# Designing a nanobody against an Enterobacteriaceae stress response protein

Target, a stress response protein from Enterobacteriaceae: MQKKMTVDFANTMHDGASVSLRGNLISHKGEDRYVFRDKSGEINVVIPAAVFDGREVQPDQMINISGSLDKKSAPAVVRVTHLQK

Starting nanobody, numbered sequentially along its chain: QVQLQESGGGLVMTGGSLRLSCAVSGRGSSKVDMAWFRQAPGKEREFVSGMSSNGVLKYSADSVKDRFTISRDKTKNTVYLQMNSLKPEDTAVYYCAALKPDPIFNRIKPEDVKYWGQGTQVTVSS

This is the structural model for those sequences.
């Protein structure tokens, strides 16, 4: 079982840190960008089409995502490499 | 400016199906998140179903989520609402809507709409 962290804890980590989150995709910001929410807060995520692999997602559906934290620009984003429903 | 033109409304019997179409045109129209709303006589305009511009994020109101499906044909830049198992309470004018940026998909409201279509009447008879 991969260890899950909260969004607010992930925001405290260094640039390039590995993160693993469970929550909801609640908004689309254009292209591959979304807002991800858990009980602790919200974070921007980048999820390439290939990671979805033809799947659709509902905002009330809990999903697991993992990837790397990118703090090179504001606001920070998680660059997602794995998504599990 | 984004322009929206609905079609496909009409009269149908209870239990029947219709597919509504919304032709989407104008600058930036392929990048716009879209929704369908409806308005029954004497009621406020209510959300039916919405979809992100890339089709990945979708949400439908509880009253229709087992029966209605939103989809998009990117080559035609057309949004569809497939309506199955229609009931008399589905009778309404249906509106295609282009959303303002960054909608919260499980709480799409009329205030989140930037451009409305003209509406198409759907009438479900017993």
């Amino acid at each position: 079982m991969q260890k899950k962290m909260t969004v607010d804890f992930a925001n405290t980590m260094h640039d390039g840190a590995s993160v693993s989150l469970r929550g909801n995709l609640i908004s689309h910001k254009g292209e591959d960008r979304y807002v991800f929410r858990d009980k602790s807060g919200e974070i921007n995520v980048v999820i390439p089409a290939a990671v979805f692999d033809g799947r659709e997602v509902q905002p009330d559906q809990m999903i697991n995502i993992s990837g790397s934290l990118d703090k090179k620009s504001a606001p920070a984003v998680v660059r997602v490499t794995h998504l599990q429903k | 400016q984004v322009q929206l033109q609905e079609s496909g409304g009409g009269l149908v019997m209870t239990g029947g199906s219709l597919r509504l179409s919304c032709a989407v045109s104008g600058r930036g129209s392929s990048k716009v998140d879209m929704a369908w709303f409806r308005q029954a006589p004497g009621k406020e305009r209510e959300f039916v179903s919405g979809m992100s511009s890339n089709g990945v994020l979708k949400y439908s109101a509880d009253s229709v989520k087992d029966r209605f499906t939103i989809s998009r044909d990117k080559t035609k830049n057309t949004v569809y609402l497939q309506m199955n198992s229609l009931k008399p309470e589905d009778t309404a004018v249906y509106y295609c809507a282009a959303l303002k940026p960054d909608p919260i998909f499980n709480r799409i409201k009329p205030e989140d709409v930037k451009y409305w279509g003209q509406g198409t009447q759907v009438t479900v008879s017993s």

All structures and effects on binding described here come from computational prediction, with none measured in a laboratory.

## 1. Phe105Leu

The binder's Phe105, in CDR3, rests against target Pro59 and shares a backbone hydrogen bond with target Ile26. What does leucine do here?

Result: The design is predicted to bind more weakly, so the starting nanobody remains the incumbent, the best design so far. Both contacts survive, but an aromatic ring may fit against proline better than a branched chain.

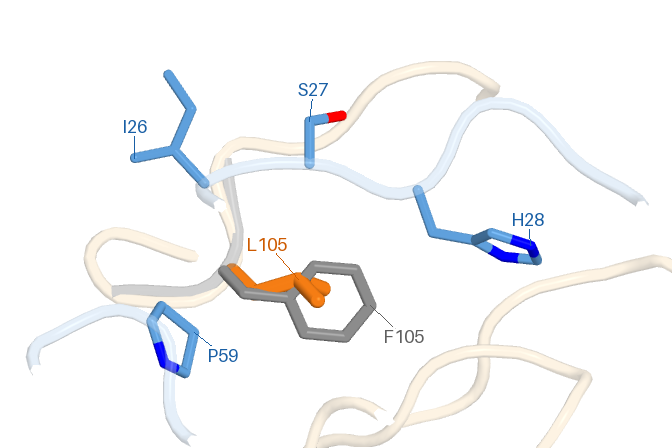
Phe105Leu, with the old side chain gray, the new one orange, and target Ile26 and Pro59 among the residues in blue. Each close-up shows one of several predicted models, with close polar atoms joined by dashes; the text goes by what most predictions agree on, which may be fewer bonds.

## 2. Asn54Tyr

In CDR2, Asn54 hydrogen-bonds to the target's Tyr34 and Glu31 backbone. How does tyrosine compare?

Result: This variant is predicted to bind more weakly. Tyrosine touches target Glu31 but makes neither hydrogen bond, which probably accounts for the loss.

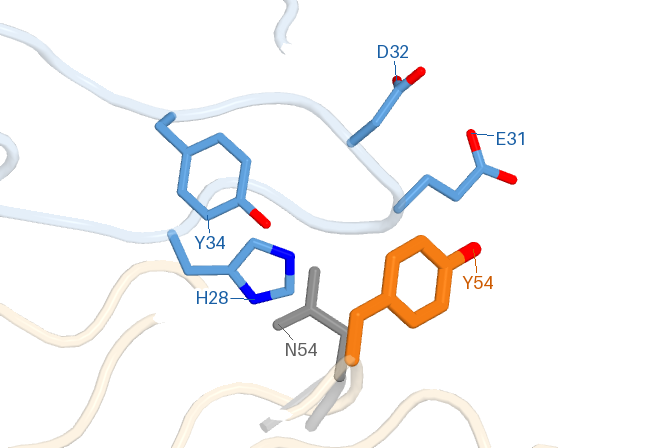
Asn54Tyr beside target Glu31 and Tyr34.

## 3. Leu57Asp

Leu57 of CDR2 nestles among target Leu25, Ser27, Val57, Gln58 and Pro59. What happens with aspartate?

Result: The nanobody is predicted to bind far more weakly. No reliable bound structure emerges, plausibly because burying a charge in this partly nonpolar patch is costly.

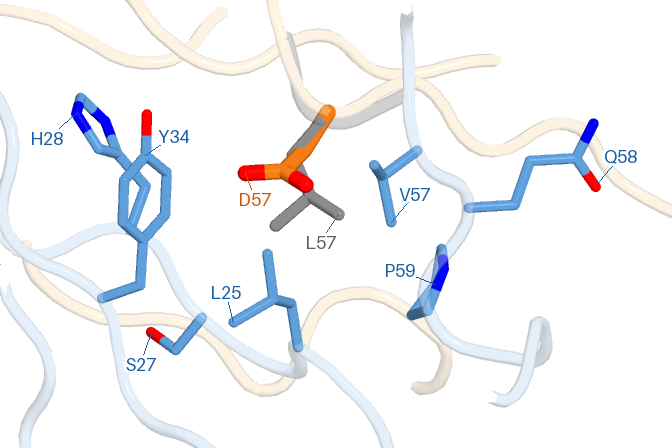
Leu57Asp overlaid on the earlier design's pose, among target Leu25, Val57 and Pro59.

## 4. Ser52Tyr

The small Ser52 of CDR2 lies against target His28. What is the effect of tyrosine?

Result: The design is predicted to bind much more weakly, and its position on the target is uncertain. There may be too little room for the ring.

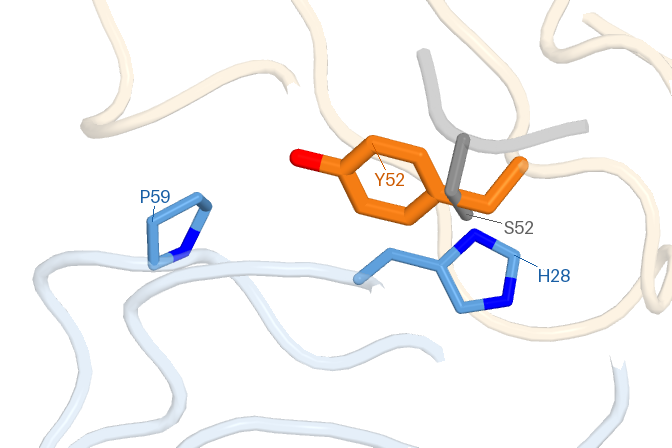
Ser52Tyr near target His28 and Pro59.

## 5. Ser53Asp/Tyr59Phe/Phe105Ser/Asn106Glu

CDR2's Ser53 grazes target His28, while binder Tyr59, Phe105 and Asn106 surround target Pro59. What follows from changing all four?

Result: Together, the changes give a nanobody predicted to bind far more weakly, with no dependable placement. Removing a ring and adding charge near target Pro59 could be responsible, but no single change can be blamed.

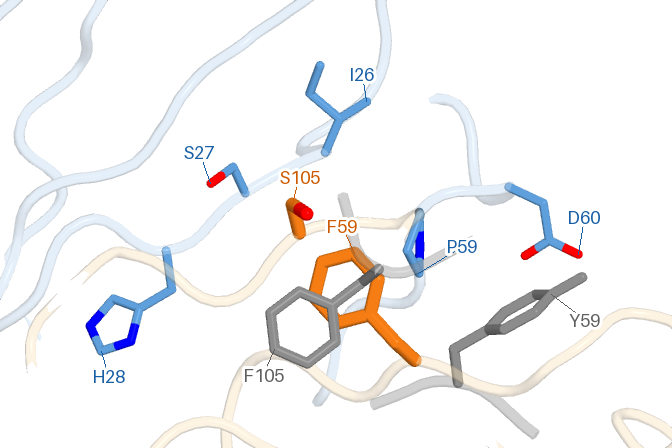
Phe105Ser and Tyr59Phe with target Ile26, Pro59 and Asp60.

## 6. Asp33Lys/Pro103Ala

Asp33 in CDR1 hydrogen-bonds to target His28, and Pro103 in CDR3 has a backbone hydrogen bond to target Ser27. How do lysine and alanine fare?

Result: This design is predicted to bind much more weakly. Lys33 bonds to target Ser27 instead, Ala103 keeps the backbone bond, and binder Asp102 loses its salt bridge to target Lys29. The charge reversal, a looser loop or both may be at fault.

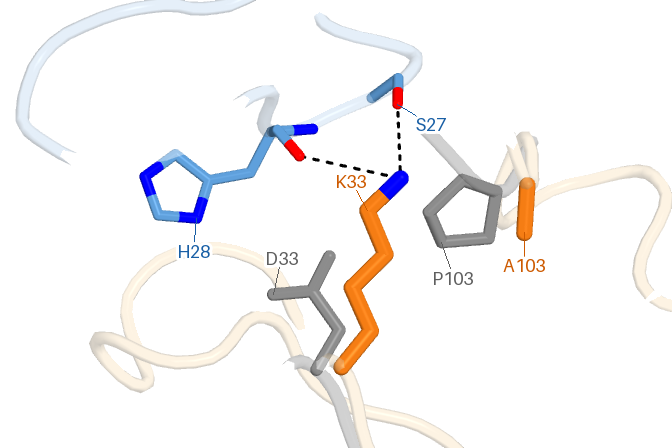
Asp33Lys/Pro103Ala beside target Ser27 and His28.

## 7. Asn106Leu

CDR3's Asn106 touches target Pro59. What does a nonpolar side chain of similar size do?

Result: With leucine, the design is predicted to bind more tightly and becomes the incumbent. Leu106 reaches target Pro59 and Asp60, and binder Tyr59 also meets that aspartate. The gain could reflect either these contacts or the removal of asparagine.

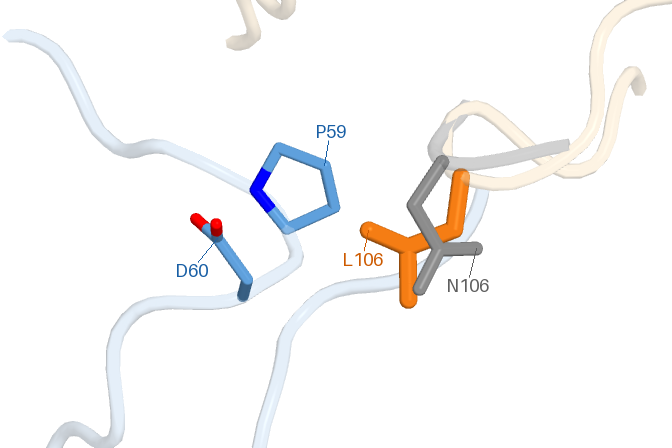
Asn106Leu beside target Pro59 and Asp60.

## 8. Leu106Ser

Binder Leu106 now contacts target Pro59 and Asp60. How does a small, polar serine compare?

Result: Predicted binding is about the same, and the incumbent keeps leucine. Ser106 retains only target Pro59, while binder Ile104 gains contact with target Ile26. This suggests that leucine's bulk alone does not explain the previous gain.

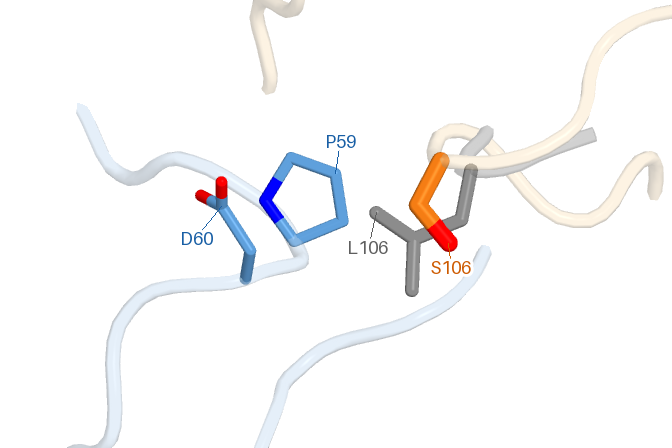
Leu106Ser beside target Pro59 and Asp60.

## 9. Asp33Thr/Leu57Trp/Asp102Gln/Phe105Thr

Binder Asp33 bonds to target His28, binder Asp102 pairs with target Lys29, and binder Leu57 and Phe105 both touch target Pro59. What comes of altering all three loops?

Result: The variant is predicted to bind far more weakly, and the model cannot settle on a complex. Crowding by tryptophan, the missing charges and the lost phenyl ring are all possible causes.

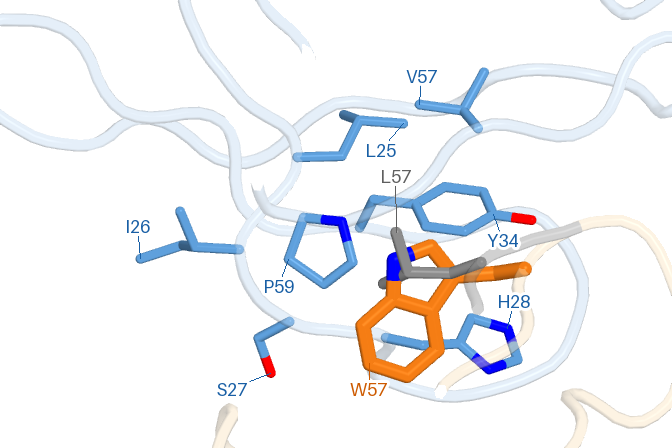
Leu57Trp among target Leu25, Ser27, Tyr34 and Pro59.

## 10. Gly55Asp/Val56Ile/Leu57Met/Lys58Arg

Along CDR2, Gly55 skims target Glu56, Val56 touches target Phe52, Leu57 lies by target Leu25 and Pro59, and Lys58 forms a salt bridge with target Glu56. What if this whole stretch changes?

Result: The design is predicted to bind about as tightly as the incumbent, which stays. Arg58 preserves the salt bridge, backbone bonds to target Val57 persist, and Met57 shifts toward target Ile26, His28 and Tyr34. The changes may be individually neutral or may cancel out.

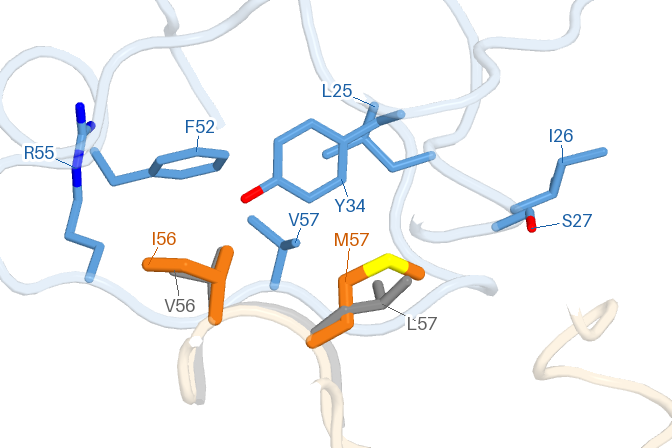
Leu57Met and Val56Ile with target Leu25, Tyr34, Phe52 and Val57.

## 11. Val56Ile/Asp102Thr

Binder Val56 touches target Phe52 and pairs its backbone with target Val57, while binder Asp102 makes a salt bridge to target Lys29. What do isoleucine and threonine bring?

Result: Predicted to bind more tightly, this design becomes the incumbent. Ile56 keeps valine's partners, and Thr102 touches target Lys29 without a salt bridge. Isoleucine may fill space better, though this pair alone cannot assign the credit.

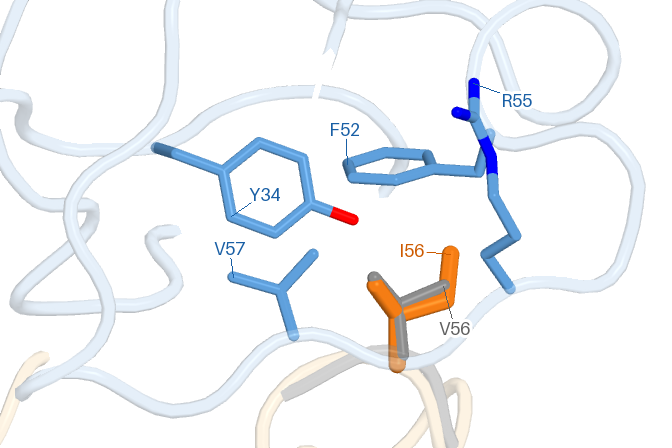
Val56Ile near target Phe52 and Val57.

## 12. Ser52Tyr

Binder Ser52 still sits against target His28. How does tyrosine behave in the new incumbent?

Result: Again the nanobody is predicted to bind far more weakly, without a trustworthy bound arrangement. The repeat strengthens the inference that space here is tight.

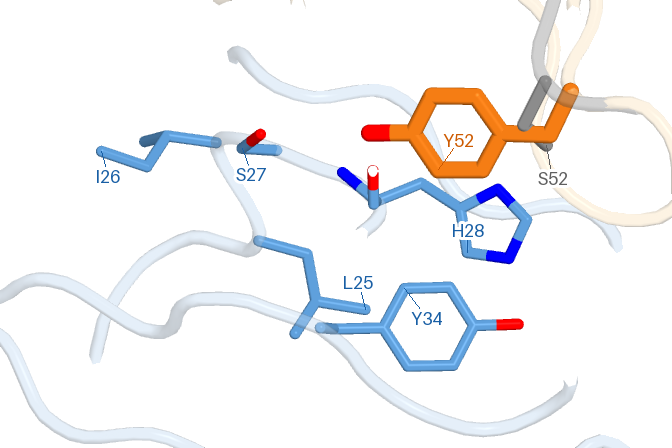
Ser52Tyr with target Ser27, His28 and Tyr34.

## 13. Asp33Glu

Binder Asp33 hydrogen-bonds to target His28. What happens when the same charge sits on a longer side chain?

Result: The glutamate version is predicted to bind more weakly. The hydrogen bond remains, although binder Leu57 loses touch with target Gln58. The extra length may nudge the neighboring packing out of place.

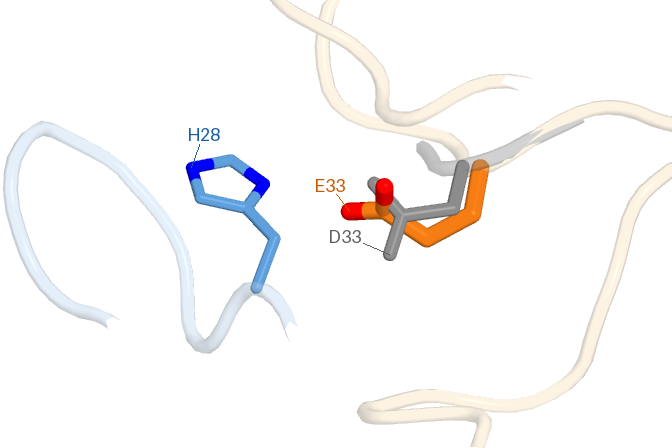
Asp33Glu beside target His28.

## 14. Ile56Val

Binder Ile56 lies against target Phe52. What does returning to valine do while binder Thr102 stays?

Result: The reverted design is predicted to bind more weakly, so isoleucine is kept. Contact partners are identical, but this comparison isolates a contribution from Ile56, probably closer packing through its extra carbon.

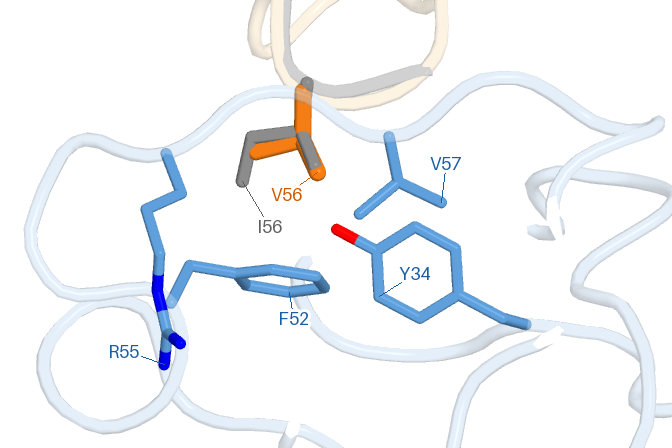
Ile56Val near target Phe52 and Val57.

## 15. Ser53Phe/Asn54His/Ile104Phe/Leu106Gly

In CDR2, Ser53 brushes target His28, and Asn54 bonds to target His28, Glu31 and Tyr34. In CDR3, Ile104 meets target Ile26, and Leu106 meets target Pro59 and Asp60. How do three rings and a glycine fare?

Result: This combination is predicted to bind much more weakly. His54 keeps the hydrogen bonds and Phe104 reaches target Arg37, but Gly106 makes little contact and binder Leu57 loses target Leu25. Loop flexibility or strain may outweigh the added contacts.

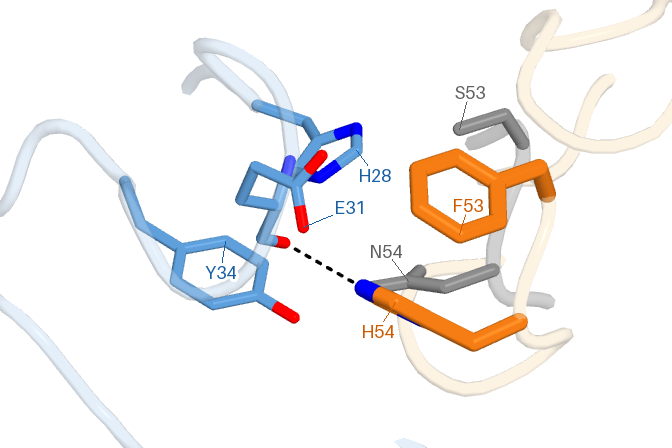
Asn54His and Ser53Phe with target His28, Glu31 and Tyr34.

## 16. Val32Leu/Thr102Asp/Pro103Val/Phe105Tyr

CDR1's Val32 has no lasting target contact. In CDR3, Thr102 touches target Lys29, Pro103 bonds to target Ser27, and Phe105 engages target Ile26 and Pro59. What is the effect of replacing them together?

Result: The design is predicted to bind more tightly and takes over as incumbent. Asp102 regains the salt bridge to target Lys29 and bonds to target Ser27, while Tyr105 keeps phenylalanine's contacts. Val103 loses the backbone bond, and Leu32 still has no steady partner. The new polar contacts may help, but no change is isolated.

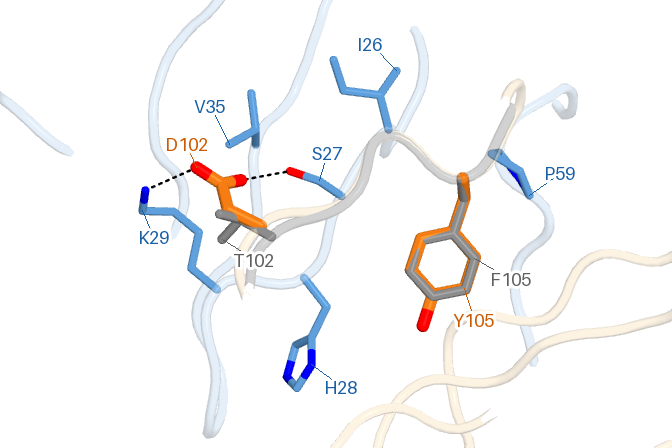
Phe105Tyr and Thr102Asp with target Ile26, Ser27, Lys29 and Pro59.

## 17. Leu57Met

Binder Leu57 currently contacts target Ser27, Gln58 and Pro59. What does methionine do on its own?

Result: Predicted binding is essentially unchanged, and leucine stays. Met57 lies against target Leu25, Ile26, Ser27 and Tyr34, apparently trading one set of contacts for a comparable one.

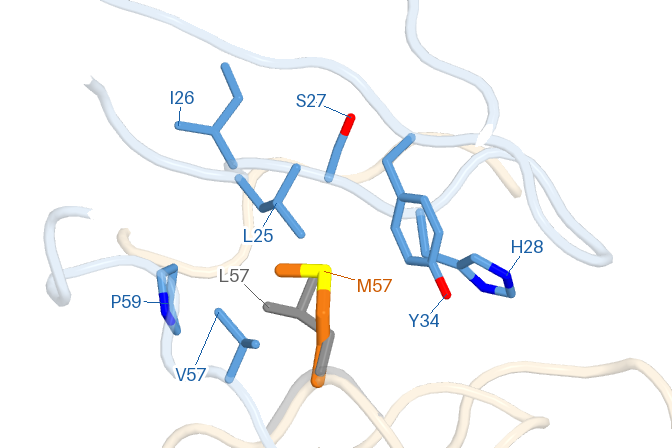
Leu57Met among target Leu25, Ile26, Ser27 and Tyr34.

## 18. Ile56Trp

Binder Ile56 touches target Phe52 and shares a backbone hydrogen bond with target Val57. How does the much larger tryptophan compare?

Result: The nanobody is predicted to bind more tightly, making it the incumbent. Trp56 keeps the backbone bond and spreads across target Ala49, Phe52, Gly54 and Arg55. The progression from valine through isoleucine to tryptophan suggests that this patch rewards a broader nonpolar surface.

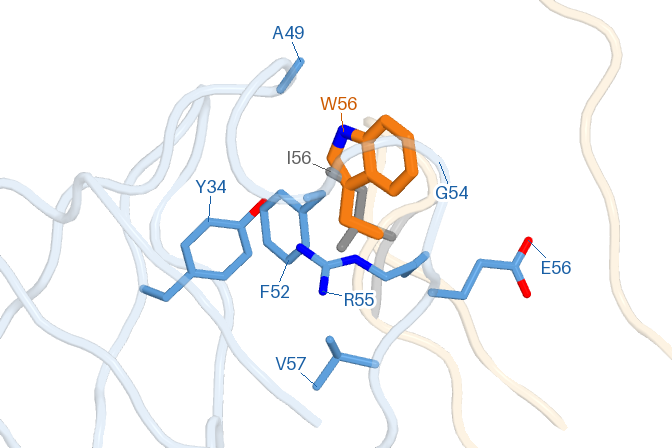
Ile56Trp with target Ala49, Phe52, Gly54 and Arg55.

## 19. Tyr105Asp

Binder Tyr105 leans on target Pro59 and pairs its backbone with target Ile26. What happens with aspartate?

Result: This variant is predicted to bind far more weakly. Asp105 loses both interactions and only grazes target Ile26, while binder Asp102 loses its bond to target Ser27. The ring probably helps hold CDR3 in register.

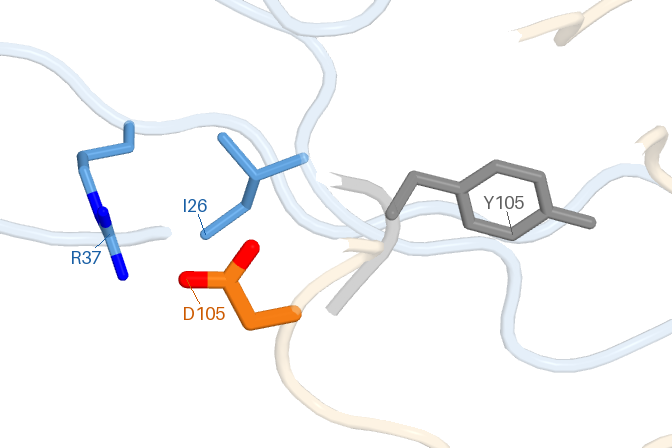
Tyr105Asp, with the previous binder overlaid on the new pose, near target Ile26 and Arg37.

## The overall best design

Design 18 is the best, and it is predicted to bind far more tightly than the starting nanobody. It carries Val32Leu/Val56Trp/Pro103Val/Phe105Tyr/Asn106Leu, and its interface is modelled with confidence.

Its sequence: QVQLQESGGGLVMTGGSLRLSCAVSGRGSSKLDMAWFRQAPGKEREFVSGMSSNGWLKYSADSVKDRFTISRDKTKNTVYLQMNSLKPEDTAVYYCAALKPDVIYLRIKPEDVKYWGQGTQVTVSS

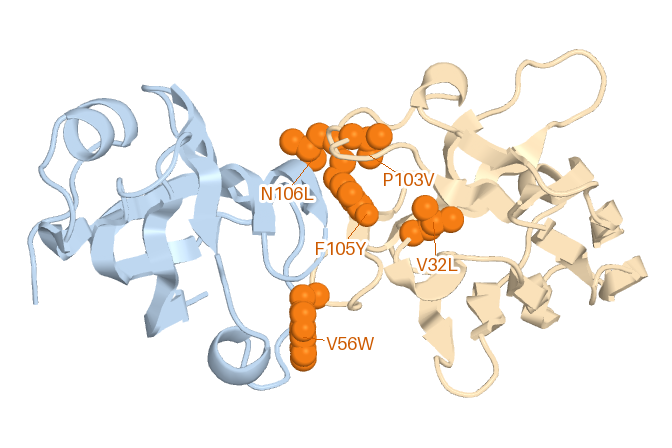
The whole final complex, with the target pale blue, the binder pale orange and side chains that differ from the start as orange spheres.

## What this target wants from a binder

The predictions favor an interface carried by CDR2 and CDR3, with backbone bonds from binder positions 56 and 58 to target Val57, and from binder position 105 to target Ile26. Around these, they favor tryptophan at 56 over target Phe52, leucine or methionine at 57, and an aromatic ring at 105 against target Pro59. At 106, leucine and serine do about equally well.

The favored polar residues are binder Asp33 and a small Ser52 beside target His28, with binder Asn54 bonding to target Glu31 and Tyr34. The best design also has salt bridges from binder Lys58, Lys65 and Asp102 to target Glu56, Asp60 and Lys29 respectively, although none is tested alone.

The predictions argue against aspartate at binder positions 57 or 105, leucine at 105, tyrosine at 52 or 54, and a longer acid at 33. Added bulk is most clearly favored at position 56, where the target appears to have room for it.